Nanobody mutations against a bacterial GAF domain-containing protein

The site on this bacterial GAF domain-containing protein posed a mixed chemical problem. Its helices and loops set nonpolar side chains among charged ones, so a nanobody had to cover greasy surface without stranding polar groups. All structures and outcomes here were computed, with a model's scoring of the interface standing in for any measurement of binding.

Target sequence: MVLDAIRGVLESMEPRRVKAERVADLIRRSCGYRWVGLYDVDRDKIAIIGWSGPGAPAYLRFPASKGLSGSAVRTRTTVVVNDVTADPRYLTAFGSTRSEMIVPVLDPATGSAIGTIDVESEHVNAFKDEDRALVEQCALVSAPLFIGRVVG

Starting nanobody: QVQLVETGGGLVQPGGSLRLSCAASGFTSGIILTGWARQVPGKGLEWVSYIYNSGYAVYQDSVKGRFTISRDNAKSTVYLQMNSLKPEDTAVYYCATLLFDRRVYRLSVSWGQGTQVTVSS

Computed backbone of the complex, before any changes:
């Protein structure tokens, strides 16, 4: 089960970045997602820890107020975007419609968002209630990875 | 269902020591980790330390070298040995567990009722 595998990774002696990469890979391969990333959240910044998928994220660091990730952090709730609609005037290489789910990692003590798990699919409406519930459980189990992060 | 009981709080002078205990009862087979958080007067709730079933322990920077978390699996009990206590350590200390219930595939956090630690001359 993916949750048991995540616990095993967190208990290892691996560096934090390697743990994040392995957790991202476990989530991605277990559920067939295209891309998974784990991000640190502090007061004003969101920064990648580790990821799994075909390529690196476009932005390694960005303001905590920015975009969909910022919304998940501020609301402390999962954000699901069912369709990143392309402009109908473009017959482009952006032709594959995709969806994204961003799950906040909450500090068990304070309830504050201390991280996110970002999940992407090349398919519209890829994230059902079951997907959201599973990745939310992964975020909860993964919280110890994020606890004690020094505010930068 | 897991019930957590904290003991070992009290009043101590600066430089003194206390040992907190957290005894778990009920459905303890689902526990992934157990740890301690504290509510410091005038500040929010903050994690202090936690320990996995494997014995791997994690500490907040401000307590490293002074506090030691340990576990006794036979008693389903986790301990926090607090040495070289400072007035800044004054807080209500809560035991907490992260649980997985395989029967319903649910994760949950359970909290104890808290124990007061006061460090004062």
């Amino acid at each position: 089960m993916v949750l048991d595998a995540i616990r095993g990774v967190l208990e290892s002696m691996e560096p934090r970045r390697v743990k994040a990469e392995r957790v991202a890979d476990l989530i991605r391969r277990s559920c067939g997602y295209r891309w998974v990333g784990l991000y640190d959240v502090d007061r004003d910044k969101i920064a990648i820890i580790g990821w799994s998928g075909p390529g690196a994220p476009a932005y390694l660091r960005f303001p905590a107020s920015k975009g969909l990730s910022g919304s998940a952090v501020r609301t402390r709730t999962t954000v699901v975007v069912n369709d990143v609609t392309a402009d109908p005037r473009y017959l482009t290489a952006f032709g594959s419609t995709r969806s994204e789910m961003i799950v906040p990692v909450l500090d068990p003590a304070t309830g504050s968002a201390i991280g996110t798990i970002d999940v992407e699919s090349e398919h519209v409406n890829a994230f059902k209630d079951e997907d959201r519930a599973l990745v939310e459980q992964c975020a909860l189990v993964s919280a110890p990875l994020f606890i004690g992060r020094v505010v930068g | 269902q897991v019930q957590l009981v904290e003991t070992g709080g009290g009043l101590v002078q600066p430089g003194g020591s206390l040992r907190l205990s957290c005894a778990a009862s009920g459905f303890t087979s689902g526990i992934i980790l157990t740890g301690w958080a504290r509510q410091v007067p005038g500040k929010g709730l903050e994690w202090v330390s936690y320990i996995y079933n494997s014995g791997y322990a994690v500490y907040q920077d401000s307590v490293k070298g002074r506090f030691t978390i340990s576990r006794d699996n036979a008693k389903s009990t986790v301990y926090l040995q607090m040495n070289s206590l400072k007035p800044e350590d004054t807080a209500v200390y809560y035991c907490a567990t992260l649980l997985f219930d395989r029967r319903v595939y649910r994760l949950s956090v359970s909290w104890g009722q808290g124990t007061q630690v006061t460090v004062s001359s």

Residues are numbered sequentially along each chain, rather than by an antibody scheme, and every mutation was on the nanobody.

The first candidate carried L33Y in CDR1. The leucine had no assignable contacts, because the starting design could not be placed reliably. The mutation was predicted to be helpful, and this became the current lead. Y33 lay against the target's P108, V141 and P144 and hydrogen-bonded to the backbone of L140. A broad ring with a polar tip probably suited this nonpolar patch and its accessible backbone.

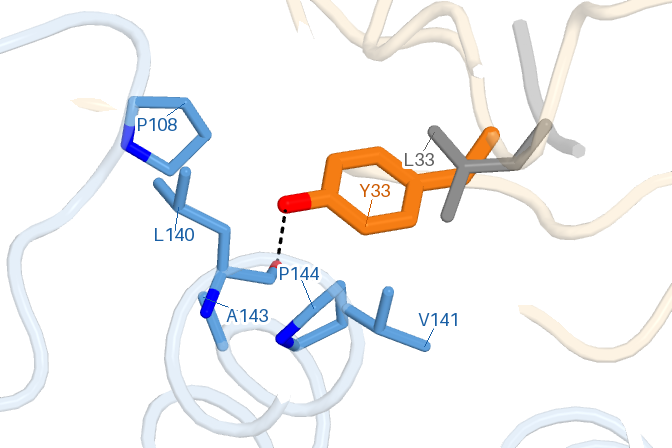
L33Y near target P108, L140, V141 and P144, with the old side chain gray, the new one orange and target residues blue. These views use one predicted model apiece and draw its polar contacts as dashes; only those that persist from model to model count as bonds in the text.

Next came Y52F in CDR2 with F100Y and L107M in CDR3. Y52 had touched the target's L10, E11 and P144 and hydrogen-bonded to the V141 backbone; F100 had met L3, and L107 had met Q137, L140 and V141. Superior by the score, this candidate became the current lead. F52 gave up the hydrogen bond but added target R7, Y100 stayed on L3, and M107 extended to L3 as well. Wider packing may have helped, though no single mutation could be credited.

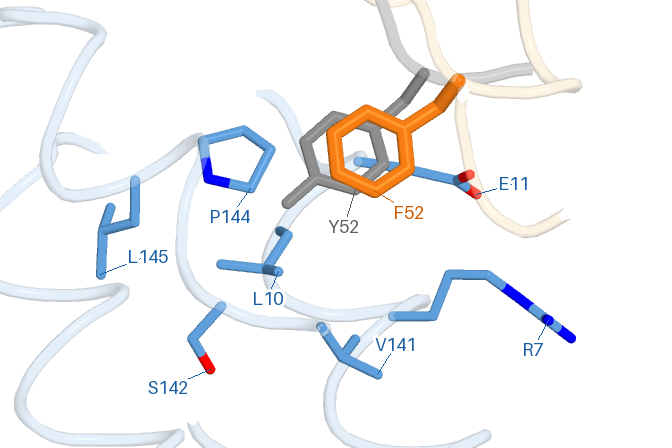
Y52F beside target R7, L10, E11, V141 and P144.

Y33A, Y50I and R106Y were tried together. Y33 had filled its proline-flanked patch, while R106 had only grazed target Q137. Y50, in CDR2, had packed against target P108 and I147 and hydrogen-bonded to D107 and the A109 backbone. The candidate was predicted to bind far worse. No reliable pose remained, plausibly because two tyrosines had lost both ring and hydroxyl.

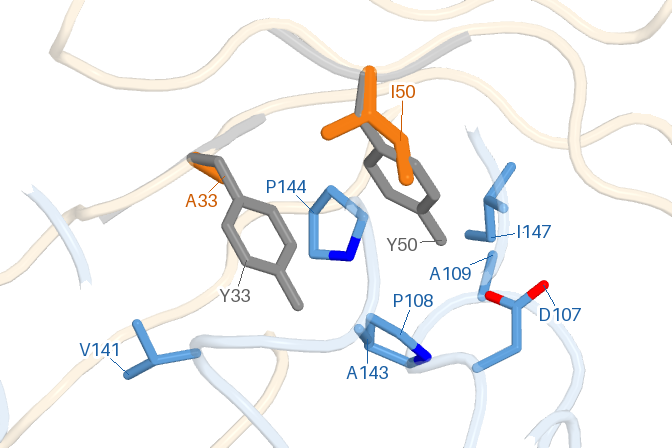
Y50I and Y33A laid onto the earlier pose, near target D107, P108, V141, P144 and I147.

Another candidate combined L98F, R102Q, Y105I and V109I in CDR3. L98 had rested on the target's L140 and V141, and V109 on P108. R102 had formed a salt bridge with target D4, close to the like charge of R7; Y105 had touched M1 and made a backbone hydrogen bond to Q137. The set was predicted to be very harmful. The model could not place this nanobody, so crowding and loss of the salt bridge remained only possible causes.

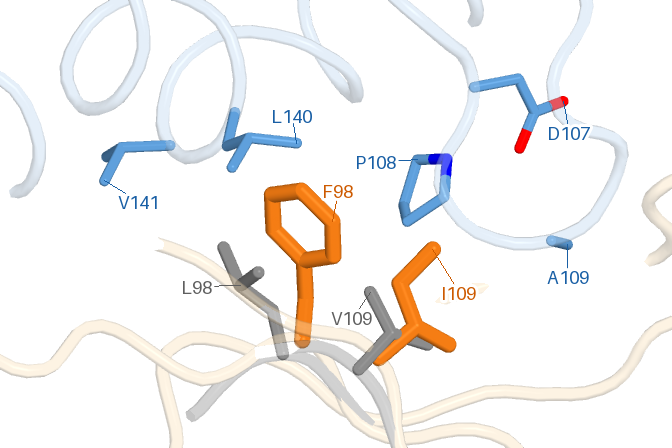
L98F and V109I laid onto the earlier pose, near target P108, L140 and V141.

Y50F, N53I and S54Y altered CDR2, where Y50 had bonded to the target's D107 loop, N53 had brushed E11 and S54 had packed against it. The result was far inferior by the score, with no dependable pose. Removing the Y50 hydroxyl or putting bulk beside the glutamate could each have contributed.

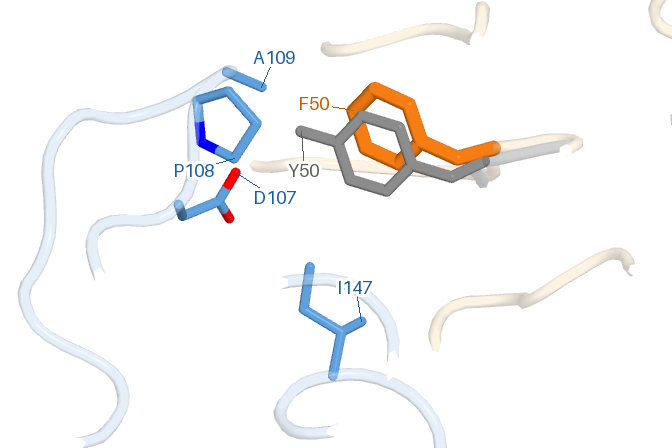
Y50F laid onto the earlier pose, near target D107, P108, A109 and I147.

L98A alone shortened the side chain that had covered target L140 and V141. Predicted binding was much worse. A98 made no lasting contact, and the nanobody also lost the R102 salt bridge and the Y105 backbone hydrogen bond. The leucine therefore seemed to support the rest of CDR3 as well as burying nonpolar surface.

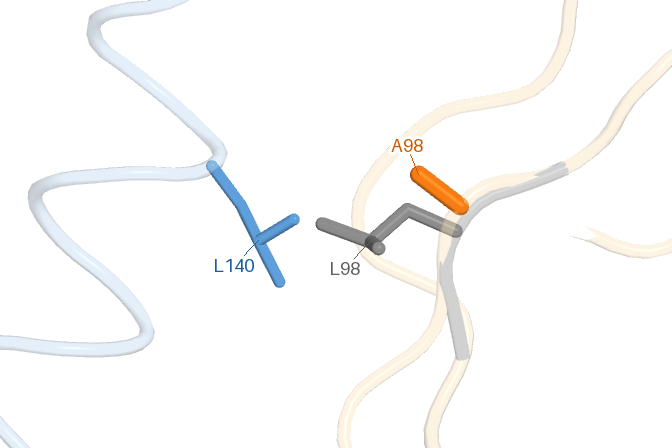
L98A near target L140, with the old nanobody laid onto the new pose.

Y33F, R102E, R103K and M107L followed. Y33 had bonded to the target's L140 backbone, R102 had paired with D4, R103 had held no regular contact, and M107 had spanned L3, Q137, L140 and V141. Together they were predicted to be strongly harmful. F33 kept only P144, L107 kept only Q137 and L140, and neither E102 nor K103 engaged, although framework W47 gained target D107. The missing hydroxyl and an acid facing D4 were plausible liabilities.

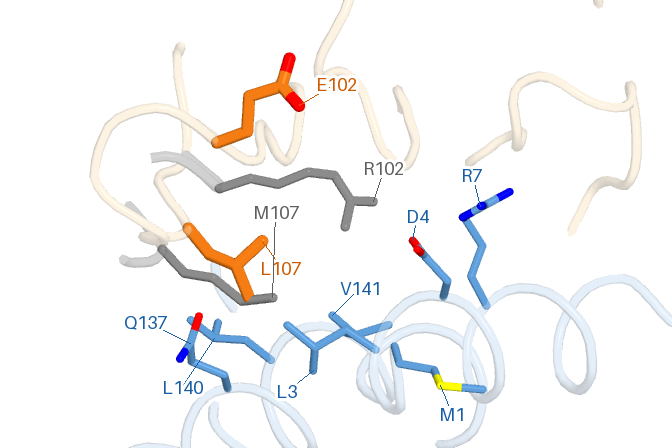
M107L and R102E near target L3, D4, R7, Q137, L140 and V141.

F52L, Y100L and Y105K replaced three aromatics: F52 had touched target R7, L10, E11 and P144, Y100 had touched L3, and Y105 had met M1 and Q137. This candidate was inferior by the score. It docked differently, with L52 on target L140, L100 disengaged and K105 skimming T77. The rings may have helped set the orientation, but the shift obscured their separate roles.

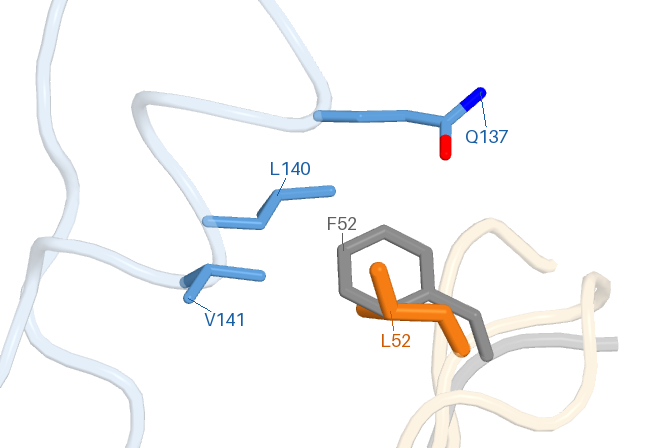
F52L near target Q137, L140 and V141, with the old nanobody laid onto the new pose.

Y100L was then tested alone, replacing the ring that had lain on target L3. It was predicted to be harmful. L100 merely brushed target M1, L3 and D4, and the Y105 backbone hydrogen bond disappeared. Leucine apparently lacked the reach or flat face to settle against this helix.

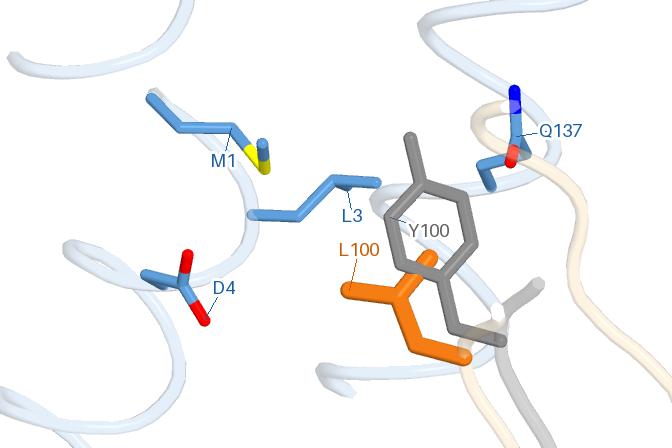
Y100L near target M1, L3, D4 and Q137.

Y50F returned with S54L, V58A and V109L. Y50 had bonded to target D107 and A109, S54 had met E11, V58 had grazed P144, and V109 had met P108. The model predicted far worse binding. L54 and L109 kept their partners, but F50 retained only I147 and A58 lost contact. Y33 also lost V141 and its hydrogen bond, and framework L45 left target T110. The Y50 hydroxyl may have held this whole region in register, though it was not tested alone.

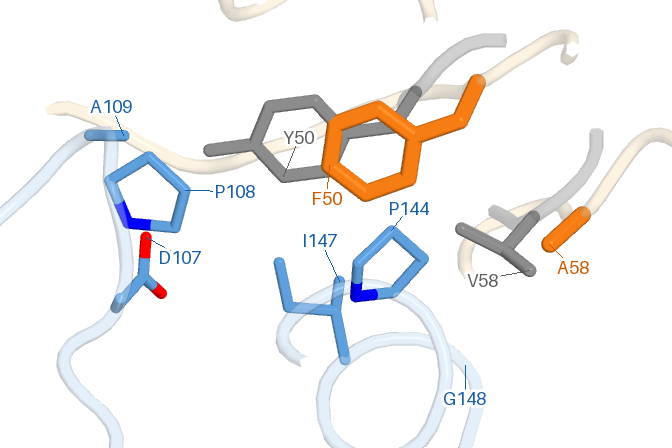
Y50F and V58A near target D107, P108, A109, P144 and I147.

Y50V, F52I and Y100F changed the residues that had faced the target's D107 loop, L10 helix and L3, respectively. The candidate proved far inferior by the score and had no credible pose. Short, branched side chains probably could not cover what the two CDR2 rings had, while the effect of Y100F was unresolved.

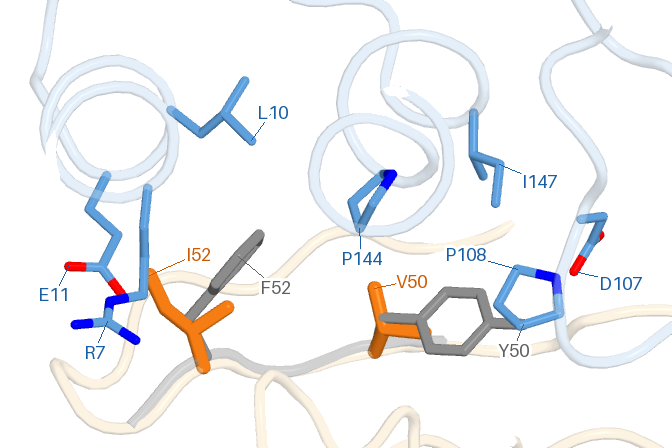
F52I and Y50V laid onto the earlier pose, near target R7, L10, E11, D107, P108 and P144.

M107L alone restored leucine where methionine had touched target L3, Q137, L140 and V141. This candidate was predicted to bind worse. L107 kept all but L3, and the Y105 backbone hydrogen bond was lost. Unbranched, flexible methionine probably let the loop sit more comfortably beside Q137.

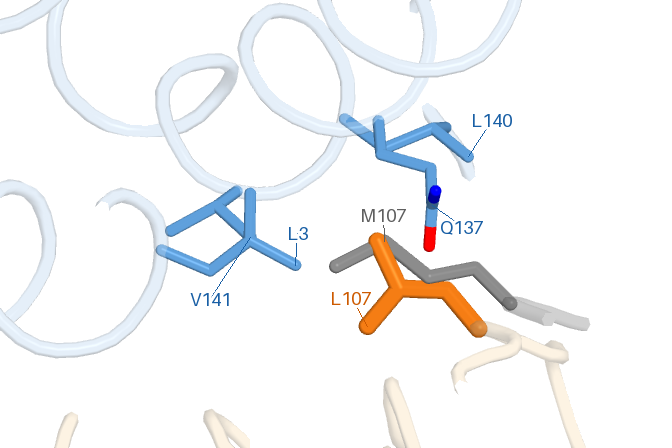
M107L near target L3, Q137, L140 and V141.

Y33F, R102S and M107L again altered the residues on the target's L140 backbone, D4 and the L3–V141 patch. The combination was predicted to be harmful. F33 held only P144, S102 was disengaged and L107 missed L3; the nanobody's L45 also left T110, and Y50 lost its bond to D107. The setback was smaller than with R102E, consistent with repulsion from D4 there, although that candidate also carried R103K.

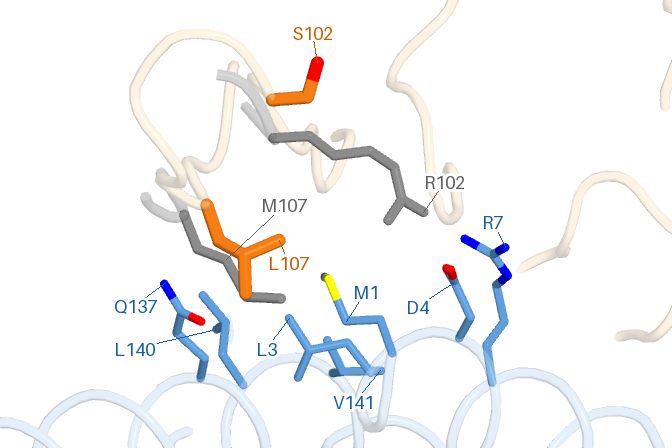
M107L and R102S near target L3, D4, R7, Q137, L140 and V141.

Y33L, V58N, R106S and M107L came next. Y33 and M107 had shared the target's L140–V141 patch, while V58 and R106 had lightly touched P144 and Q137. By the score, the result was greatly inferior. L33 kept only P144, L107 kept L140 and V141, N58 grazed I147 and S106 had no stable partner. Y50 traded target D107 for the P144 backbone, W47 bonded to D107 and Y56 reached M13, while L45 left T110 and F52 left R7. This rearrangement suggested slippage, fitting an anchoring role for Y33.

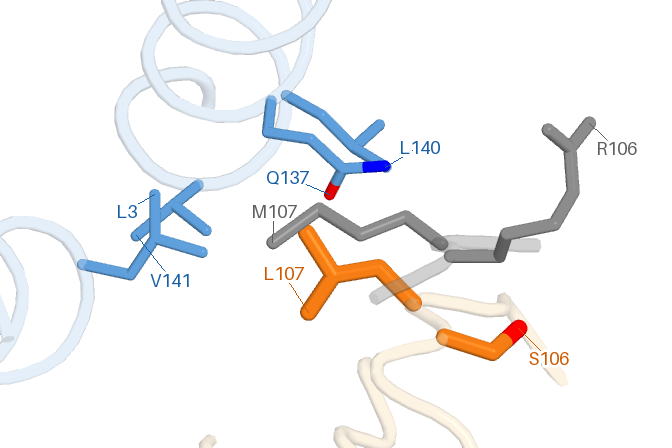
M107L and R106S near target L3, Q137, L140 and V141.

N53H, V104T, Y105K and R106D were combined. N53 had brushed target E11, V104 had lacked a regular partner, Y105 had touched M1 and bonded to Q137, and R106 had grazed Q137. Predicted to bind better, this candidate became the current lead. H53 still brushed E11, T104 and D106 made no lasting contact, and K105 kept the backbone hydrogen bond without touching M1. M107 lost target L3, so that contact was evidently dispensable. The contacts did not explain the gain.

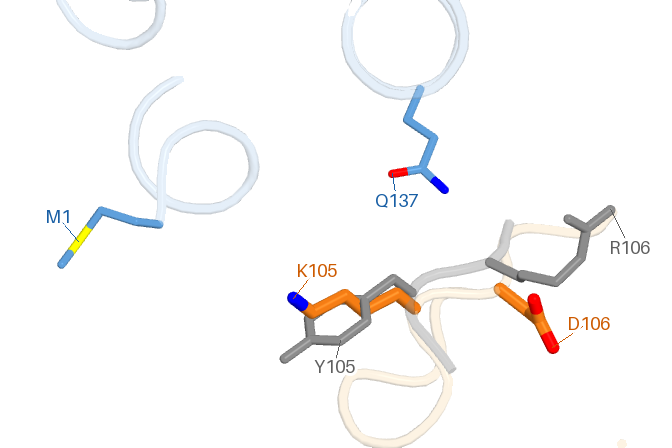
Y105K and R106D near target M1 and Q137.

F52L, V58T and M107N were made on that lead, where F52 had covered target R7, L10, E11 and P144, V58 had packed on P144, and M107 had met Q137, L140 and V141. They were predicted to be severely harmful. No trustworthy pose emerged, perhaps because a ring was lost and polar groups faced nonpolar surface.

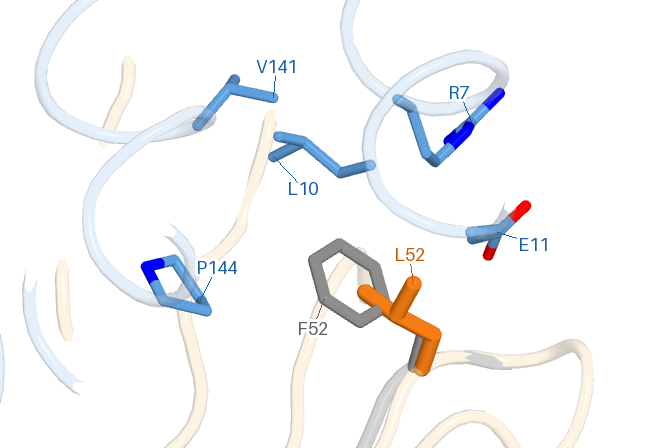
F52L laid onto the earlier pose, near target R7, L10, E11, V141 and P144.

The best design thus carried L33Y, Y52F, N53H, F100Y, V104T, Y105K, R106D and L107M. It was predicted to bind far better than the start, with moderate confidence in the modelled interface.

Final nanobody: QVQLVETGGGLVQPGGSLRLSCAASGFTSGIIYTGWARQVPGKGLEWVSYIFHSGYAVYQDSVKGRFTISRDNAKSTVYLQMNSLKPEDTAVYYCATLLYDRRTKDMSVSWGQGTQVTVSS

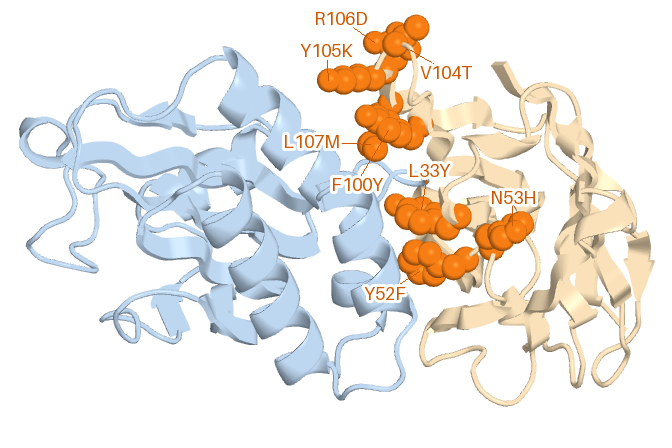
The final complex, with the target pale blue, the nanobody pale orange and side chains differing from the start as orange spheres.

The predictions favored covering the target's P108, L140, V141 and P144 with well-fitted nonpolar groups. Single mutations supported tyrosine over leucine at nanobody positions 33 and 100, leucine over alanine at 98, and methionine over leucine at 107. Combined mutations pointed less firmly to tyrosine at 50 for the target's D107 loop, an aromatic at 52 against L10 and P144, and arginine at 102 for D4. The nanobody's S54 and Y56 added hydrogen bonds to target E11 and K19, and its framework L45, W47 and W111 packed on T110, I147 and A109.

Positions 104 to 106 accepted polar side chains with the backbone hydrogen bond to target Q137 intact. The predictions argued against shrinking the central side chains, removing the hydroxyls at 33 and 50, placing an acid opposite target D4, or turning polar groups toward its nonpolar patch.